Engineer: The target is a DUF5655 domain-containing protein from Pedobacter quisquiliarum, possibly just one domain of it: MTNMVFNDPQLAEFLSRKSAHSKLLLAHLVSAFDEIGEVHVHATKTMVGFRRRRNFAYIIQFGKGFIDFLLPFKEPFEDNLCFRKISQLPGEQTYNHHIRIMAAEDINEEVRFYMQKAYGLAD

The starting binder is a nanobody: QVQLQESGGGLVQAGGSLRLSCAASGSKRRLKRMGWYRQAPGKQRELVAVIAGFFMIYADSVKGRFTISRDNAKNTVYLQMDSLRPEDTAVYYCNARPGYFSPDGYWGQGTQVTVSS

Backbone model:
């Protein structure tokens, strides 16, 4: 699994300097979304986005041993251990729910519940 | 029952090319991961190439010479093998899995590739 190649040139360029571990975590996250439904993965200038008709999740950081991704919702889901923080965009009613994934197991039942919620809202 | 049908194997001179095909049938679920493995006499089966949605994986020994691709409409995976070498001689097996990391997998019967010098 050391020679991972991406078939989208923009995604391949974005990921070219990311660690092998963080790219494997991306593959696990995509796999988890694919269990819910079809998803399109793409690179922006600074992030990796997950899209149906519109974007509903983003990976904002690829670390050496982790990825951080966001699920935007119109309300804060407080008292949930899976969110390392919840931040509000200035001037908007959107709350970015931050999740850190260090291993495949971190994509647990609670994380998957909110992934499914975000996926459903992007119909 | 999922069935995988390989074709395209044969005898070719070193430096030549072959294109393997594997058509999948009988699956109620989309096969998210398809790939090729090979086994030479006296050796263990080894990964050659995998295609899984937005990414592919290649063995170091074939990188730059082999290309995996897929036609989703035909549920068929291909392995274009260029610049073949005698050490590529093996039985090539198609593999398919419902998920990228699913432990369950389906195997074809294999197709012989023989590269002569």
């Amino acid at each position: 699994m050391t020679n991972m190649v991406f078939n989208d040139p923009q995604l391949a360029e974005f990921l070219s300097r990311k660690s092998a571990h963080s790219k494997l975590l991306l593959a696990h996250l995509v796999s988890a979304f694919d269990e819910i439904g079809e998803v399109h993965v793409h690179a922006t200038k600074t992030m990796v986005g997950f899209r149906r008709r519109r974007n509903f999740a983003y990976i904002i950081q690829f670390g050496k041993g982790f990825i951080d991704f966001l699920l935007p919702f119109k309300e804060p889901f407080e008292d949930n251990l899976c969110f390392r923080k919840i931040s509000q965009l200035p001037g908007e009613q959107t709350y970015n729910h931050h999740i850190r994934i260090m291993a495949a197991e971190d994509i647990n039942e609670e994380v998957r519940f909110y992934m499914q919620k975000a996926y459903g809202l992007a119909d | 029952q999922v069935q995988l049908q390989e074709s395209g194997g044969g005898l070719v001179q070193a430096g030549g090319s072959l294109r393997l095909s594997c058509a999948a049938s009988g699956s109620k679920r989309r096969l998210k991961r398809m790939g090729w493995y090979r086994q030479a006499p006296g050796k263990q089966r080894e990964l050659v190439a995998v295609i899984a949605g937005f990414f592919m994986i290649y063995a170091d020994s074939v990188k730059g010479r082999f290309t995996i691709s897929r036609d989703n409409a035909k549920n068929t995976v291909y392995l274009q093998m260029d610049s073949l070498r005698p050490e590529d001689t093996a039985v090539y097996y198609c593999n398919a899995r419902p998920g990228y990391f699913s432990p369950d997998g389906y195997w074809g019967q294999g197709t012989q590739v023989t590269v002569s010098s």

Where is the site?

Analyst: It spans the target's N-terminal loop, Met1 to Asn7, helical residues Leu11 and Leu24 to Glu35, and nearby Glu38, Val39 and Val41. Numbering is sequential along each chain, with no antibody scheme. Every structure and outcome here is a computed estimate, presumably reasonable but not measured.

Engineer: Call the best design so far the template. Does a mutant with Phe54 to Ile, Phe55 to Pro, Ile57 to Val and Tyr100 to Asn bind more tightly?

Analyst: No, predicted binding is far weaker. The template's CDR2 phenylalanines both rest against target Phe6. Proline may distort that loop, but the mutant has no reliable pose, and no edit can be singled out.

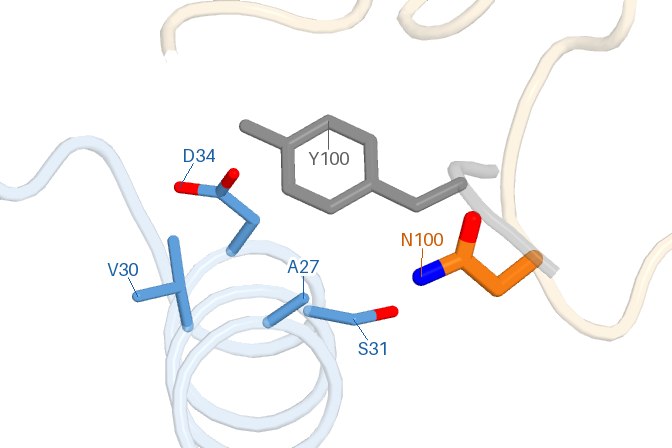
Tyr100 to Asn, overlaid on the earlier pose near target Val30 and Ser31, with the old side chain gray, the new orange and the target blue. Dashes in these pictures mark polar contacts in a single prediction; only those that persist from model to model count as bonds in the text.

Engineer: How does Tyr100 to Val affect affinity?

Analyst: Predicted affinity increases, making this the template. In CDR3, tyrosine lies against target Val30 and Ser31, whereas valine only grazes Ser31. The contacts don't explain the gain.

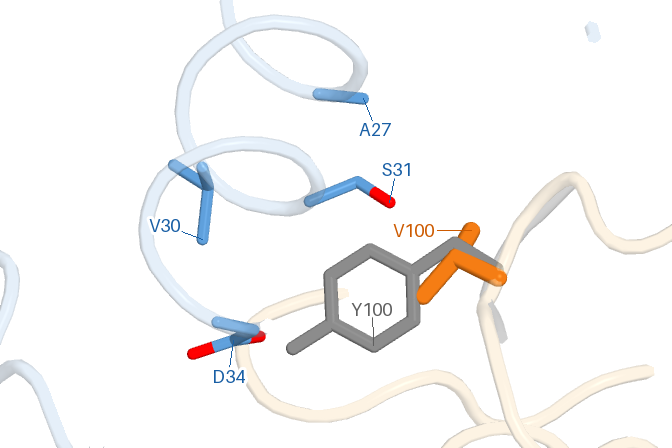
Tyr100 to Val near target Val30 and Ser31.

Engineer: Are Gly53 to His, Phe54 to Ile, Tyr58 to Phe and Gly99 to Val together an upgrade or a downgrade?

Analyst: A predicted upgrade, and all four carry forward. Binder His53 adds packing against target Val30, Asp34 and Val39, with hydrogen bonds to Asp34 and the Val39 backbone. Ile54 keeps target Phe6, Leu11, Leu26 and Val30, trading Ala27 for Val41. Val99 reaches target Glu35, while Phe58 largely lets go. Filling space beside the glycines plausibly helps, though no edit is isolated.

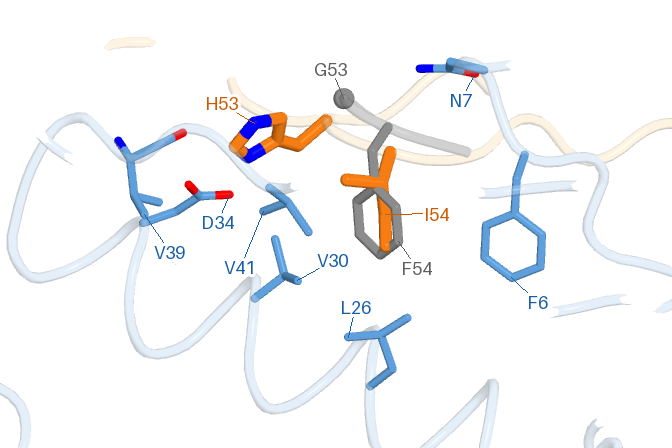
Phe54 to Ile and Gly53 to His among target Phe6, Val30, Asp34 and Val39.

Engineer: Does Arg97 to Lys make it stick better?

Analyst: No, modelled binding stays roughly level, so the template stands. Neither side chain makes lasting contact with the target.

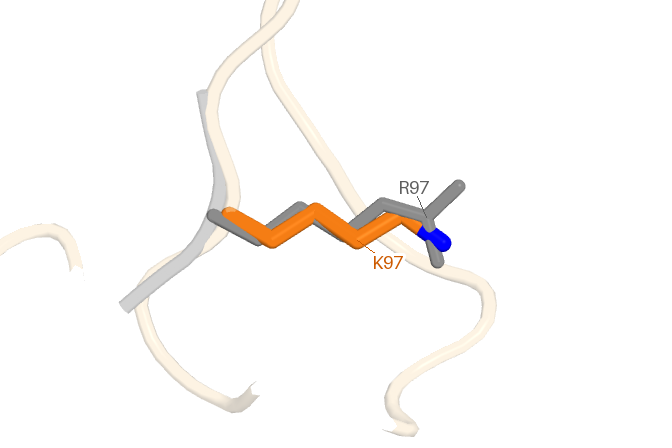
Arg97 to Lys, with no target residue close enough to draw.

Engineer: Does Ile54 to Glu tighten binding?

Analyst: No, it is predicted to be far weaker. Glutamate keeps the backbone hydrogen bond with target Asn7 but, of the hydrophobic cluster, touches only Val30. A carboxylate probably pays heavily for leaving water at such a greasy patch.

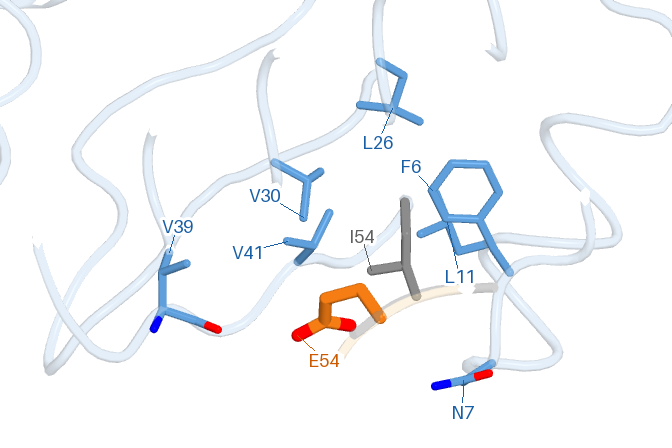
Ile54 to Glu beside target Phe6, Leu11, Leu26 and Val30.

Engineer: Evaluate Ala52 to Arg with Ile57 to Arg.

Analyst: Computed affinity drops sharply. In the template, Ala52's backbone bonds to target Asn7 and Ile57 meets target Met4. Two long, charged side chains may crowd CDR2, but the mutant's placement is too uncertain to tell.

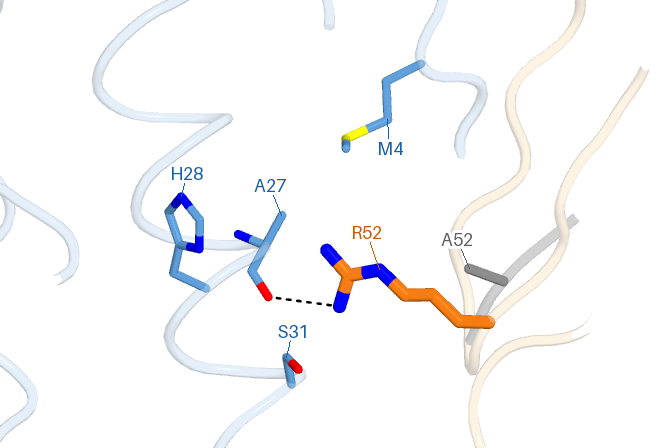
Ala52 to Arg with target Met4, Ala27, His28 and Ser31.

Engineer: Is Lys32 to Tyr an upgrade or a downgrade?

Analyst: A large predicted downgrade. This CDR1 residue moves from target Asp34 to Ser31, and binder Phe101 loses its packing on target Leu24, Ala27 and Ser31. Lysine likely suits the acidic neighborhood, while the ring may displace CDR3.

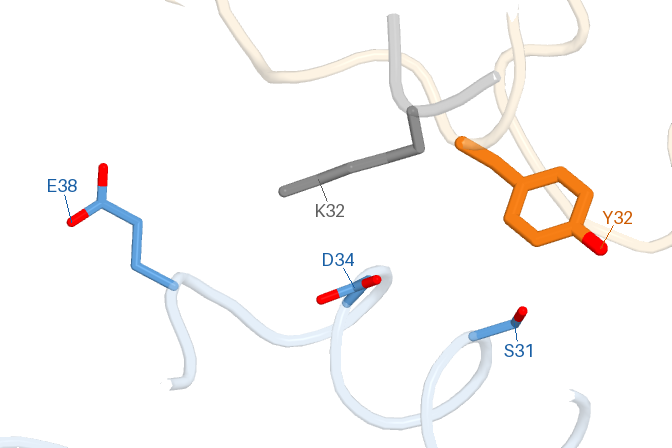
Lys32 to Tyr near target Ser31, Asp34 and Glu38.

Engineer: Do Leu31 to Ile, His53 to Arg, Phe55 to Met and Met56 to Glu improve the grip?

Analyst: No, predicted binding is much worse. Arg53 forms a salt bridge with target Asp34 but lacks histidine's packing, and Glu56 stops packing against target Val5. Met55 keeps phenylalanine's partners, and Ile31 stays off the interface. The lost packing may outweigh the new charge pair.

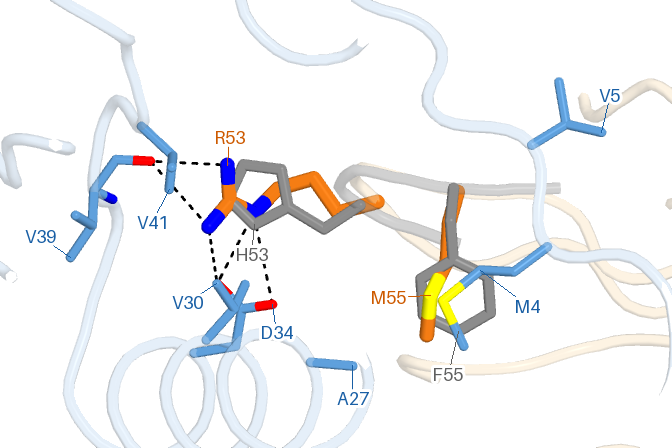
His53 to Arg and Phe55 to Met near target Met4, Ala27, Asp34 and Val39.

Engineer: Is binding tighter with Arg30 to Val, Phe58 to Val, Val100 to Leu and Phe101 to Ile?

Analyst: No, it is modelled as far weaker. Binder position 30 loses its salt bridge with target Glu38, and Ile101 falls short of target Leu24. Val58 remains marginal. Leu100 gains packing on the helix, apparently too little to compensate.

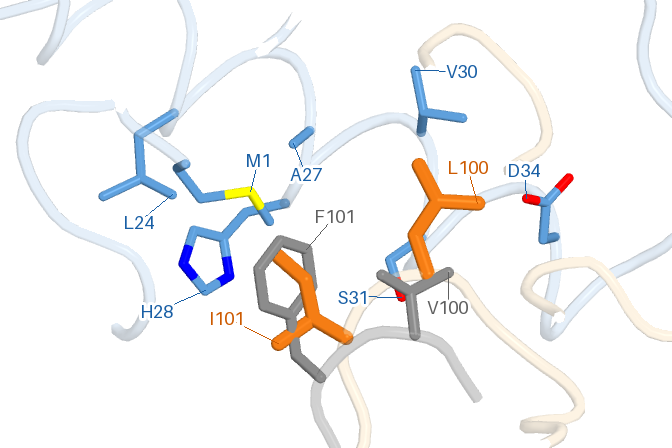
Phe101 to Ile and Val100 to Leu along target Leu24, Ala27, His28 and Ser31.

Engineer: What is the effect of Ile54 to Phe, Met56 to Phe, Ile57 to Ser and Ala59 to Val?

Analyst: Nothing discernible in predicted affinity, so none is kept. Phe54 still covers target Phe6 and Val30, Phe56 holds target Val5, Ser57 bonds to the target's Thr2 backbone, and Val59 is peripheral. Swapping large hydrophobic residues at 54 and 56 seems tolerable.

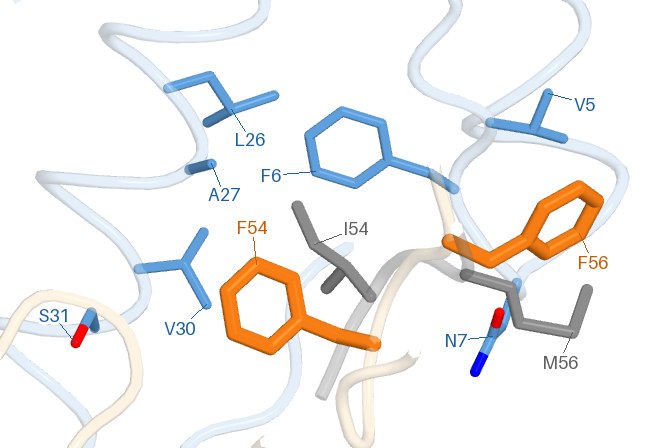
Ile54 to Phe and Met56 to Phe beside target Val5, Phe6 and Val30.

Engineer: Ile54 to Val with Phe101 to Leu: upgrade or downgrade?

Analyst: A steep downgrade in the prediction. Val54 no longer reaches target Leu11 or Leu26, Leu101 misses target Leu24, and binder His53 loses target Val30 and Val39. Both replacements are hydrophobic, so their smaller size may be the trouble.

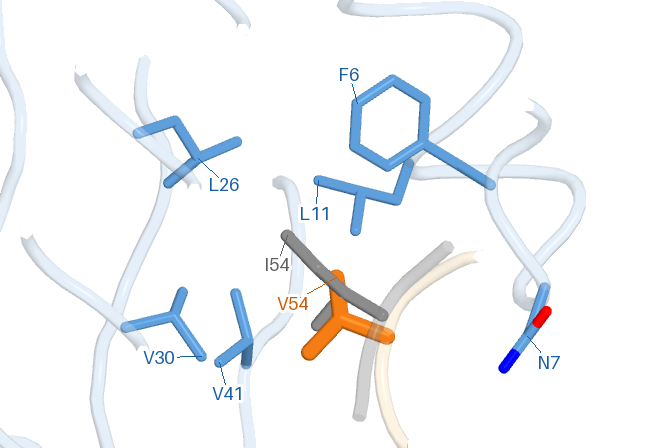
Ile54 to Val among target Phe6, Leu11, Leu26 and Val41.

Engineer: Do Phe55 to Leu and Met56 to Glu help it stick?

Analyst: No, expected binding worsens. Leu55 retains target Met4 and Phe6 but loses Ala27. Glu56 keeps its backbone bond with target Val5 yet leans on Asn7 instead. Each gives up nonpolar contact, so either could contribute.

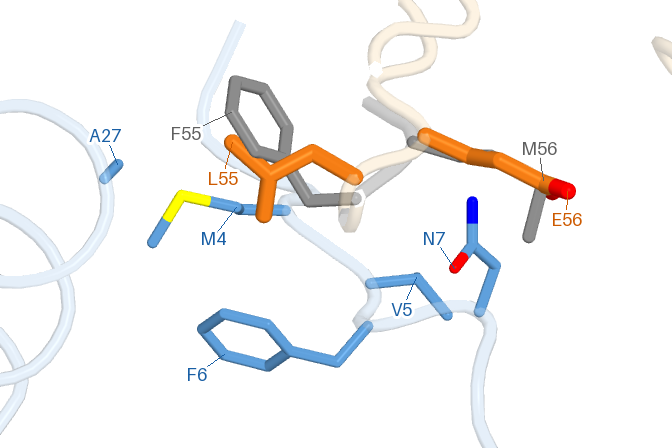
Phe55 to Leu and Met56 to Glu near target Val5, Asn7 and Ala27.

Engineer: Does a mutant with Ala52 to Glu, His53 to Thr, Ile54 to Thr and Phe55 to Met bind more tightly?

Analyst: No, far more weakly by prediction. These positions normally engage target Phe6, Asn7 and the helix. Smaller or more polar residues probably undermine that core, though there is no dependable pose to inspect.

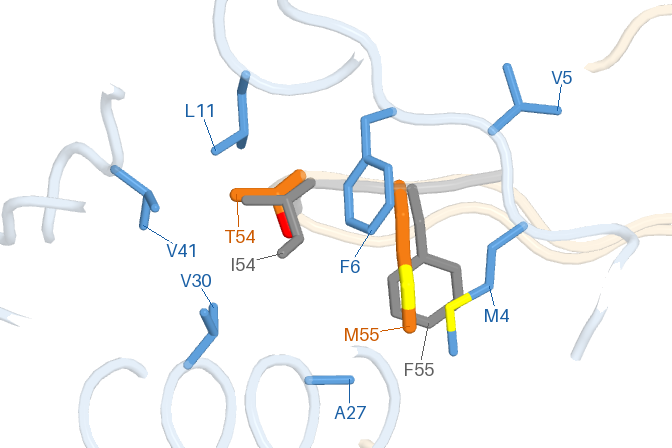
Ile54 to Thr and Phe55 to Met with target Met4, Phe6 and Val30.

Engineer: Evaluate Phe55 to Leu with Phe58 to Tyr.

Analyst: Predicted affinity decreases greatly. Tyr58 regains a backbone bond with target Asn3 and packing on Val5, but Leu55 again misses target Ala27, and binder Ile54 loses target Leu26. Both Leu55 mutants fare poorly, suggesting the ring matters without proving it.

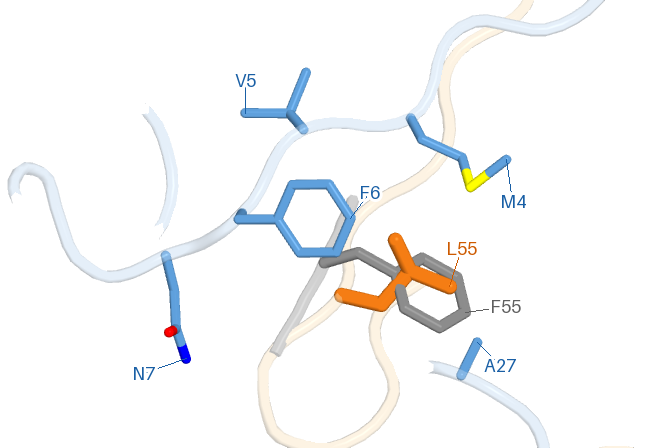
Phe55 to Leu beside target Met4, Phe6 and Ala27.

Engineer: Is Arg29 to Phe with Val100 to Tyr an upgrade or a downgrade?

Analyst: A computed upgrade, and the new template. Tyr100 now lies against target Met1, and the backbones of binder Tyr100 and Phe101 both bond to target Ser31. Neither residue at binder position 29 holds the target steadily. Valine beats tyrosine at 100 in the starting design, so either the changed surroundings favor tyrosine or Phe29 helps indirectly.

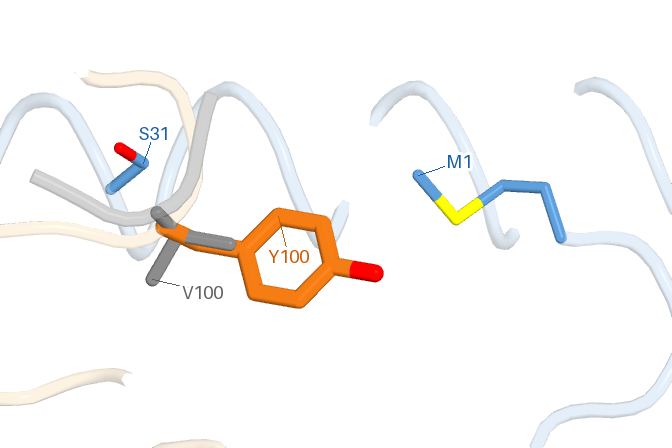
Val100 to Tyr near target Met1 and Ser31.

Engineer: Does it stick better with Lys32 to Val and Phe101 to His?

Analyst: No, modelled binding is much worse. Val32 cannot make the salt bridge that lysine forms with target Glu38. His101 gives up phenylalanine's hold on target Met1, Ala27, His28 and Ser31, perhaps because the ring is more polar.

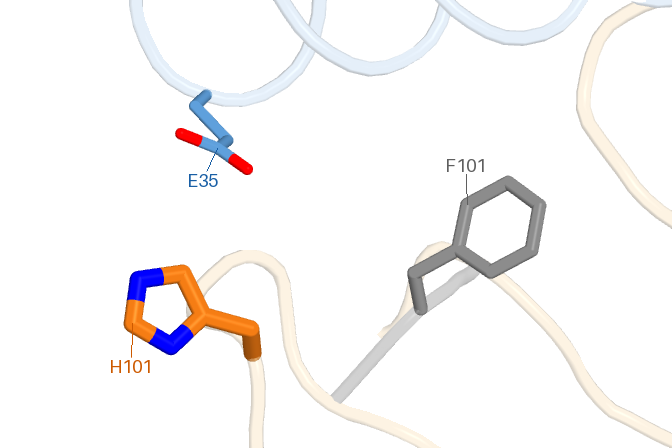
Phe101 to His with target Glu35, the old binder overlaid on the new pose.

Engineer: Do Ile54 to Thr, Phe55 to Tyr, Met56 to Leu and Phe101 to Val tighten binding?

Analyst: No, predicted binding is far weaker, and the binder shifts. Thr54 leaves the hydrophobic cluster, Tyr55 turns toward target Asp34, and Val101 disengages, while Leu56 keeps target Val5. New polar contacts seem a poor exchange for that packing.

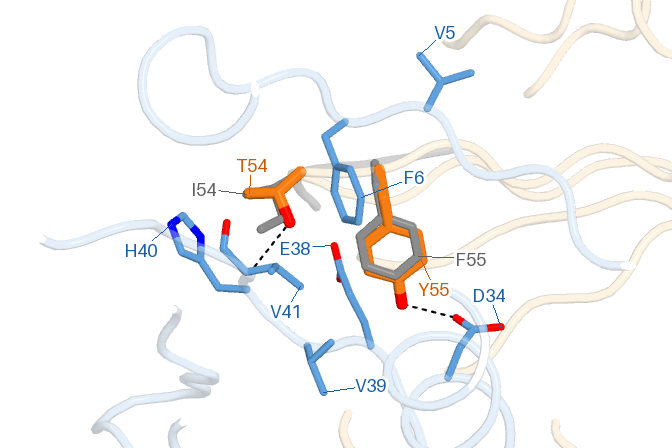
Phe55 to Tyr and Ile54 to Thr near target Phe6, Asp34 and Val41, the old binder overlaid on the new pose.

Engineer: How do Arg30 to Pro, Lys32 to Gln, Met56 to Ile and Ile57 to Asp affect affinity?

Analyst: Computed affinity falls steeply. Gln32 bonds to target Ser31 but forfeits the Glu38 salt bridge, and Ile56 loses packing on target Val5. Pro30 has no stable contact, and Asp57 meets target Asn3. Removing positive charge near an acidic patch is one plausible cause.

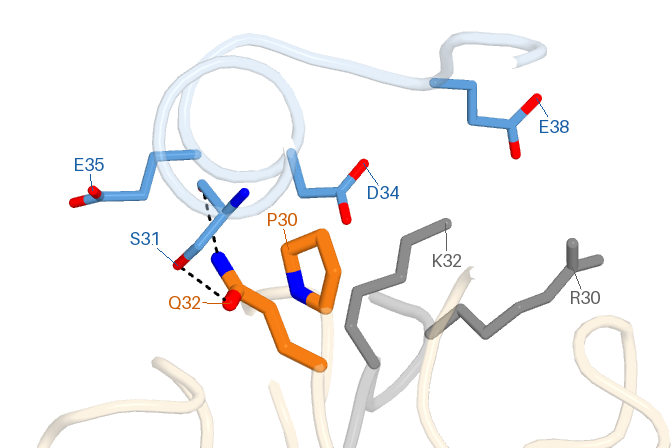
Lys32 to Gln and Arg30 to Pro near target Ser31, Asp34 and Glu38.

Engineer: Which design is best overall?

Analyst: The template carrying Arg29 to Phe, Gly53 to His, Phe54 to Ile, Tyr58 to Phe and Gly99 to Val, with Tyr100 restored. Its interface is confidently modelled, and it is predicted to bind far better than the start: QVQLQESGGGLVQAGGSLRLSCAASGSKFRLKRMGWYRQAPGKQRELVAVIAHIFMIFADSVKGRFTISRDNAKNTVYLQMDSLRPEDTAVYYCNARPVYFSPDGYWGQGTQVTVSS

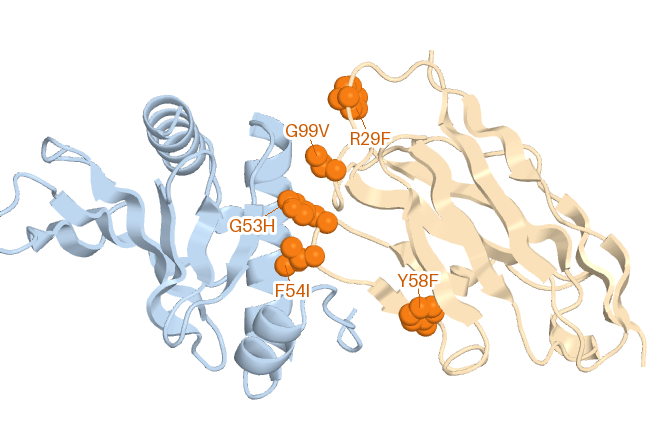
The final complex, target pale blue and binder pale orange, with side chains that differ from the start as orange spheres.

Engineer: What does this target want from a binder?

Analyst: The predictions favor a CDR2 whose backbone pairs with target Val5 and Asn7. On it, they favor His53 for packing and hydrogen bonding at target Asp34 and Val39, Ile or Phe at 54 for the cluster around target Phe6, Phe55 reaching target Ala27, and Met or Phe at 56 over target Val5. Around that core, they favor Lys32 facing the target's Asp34 and Glu38, and Val99, Tyr100 and Phe101 along its helix, though position 100 may depend on context.

They disfavor glutamate at 54 and tyrosine at 32 most clearly. Combined edits also suggest avoiding charged residues at 52 and 56, smaller side chains at 54, 55 and 101, and losing the positive charge at 32.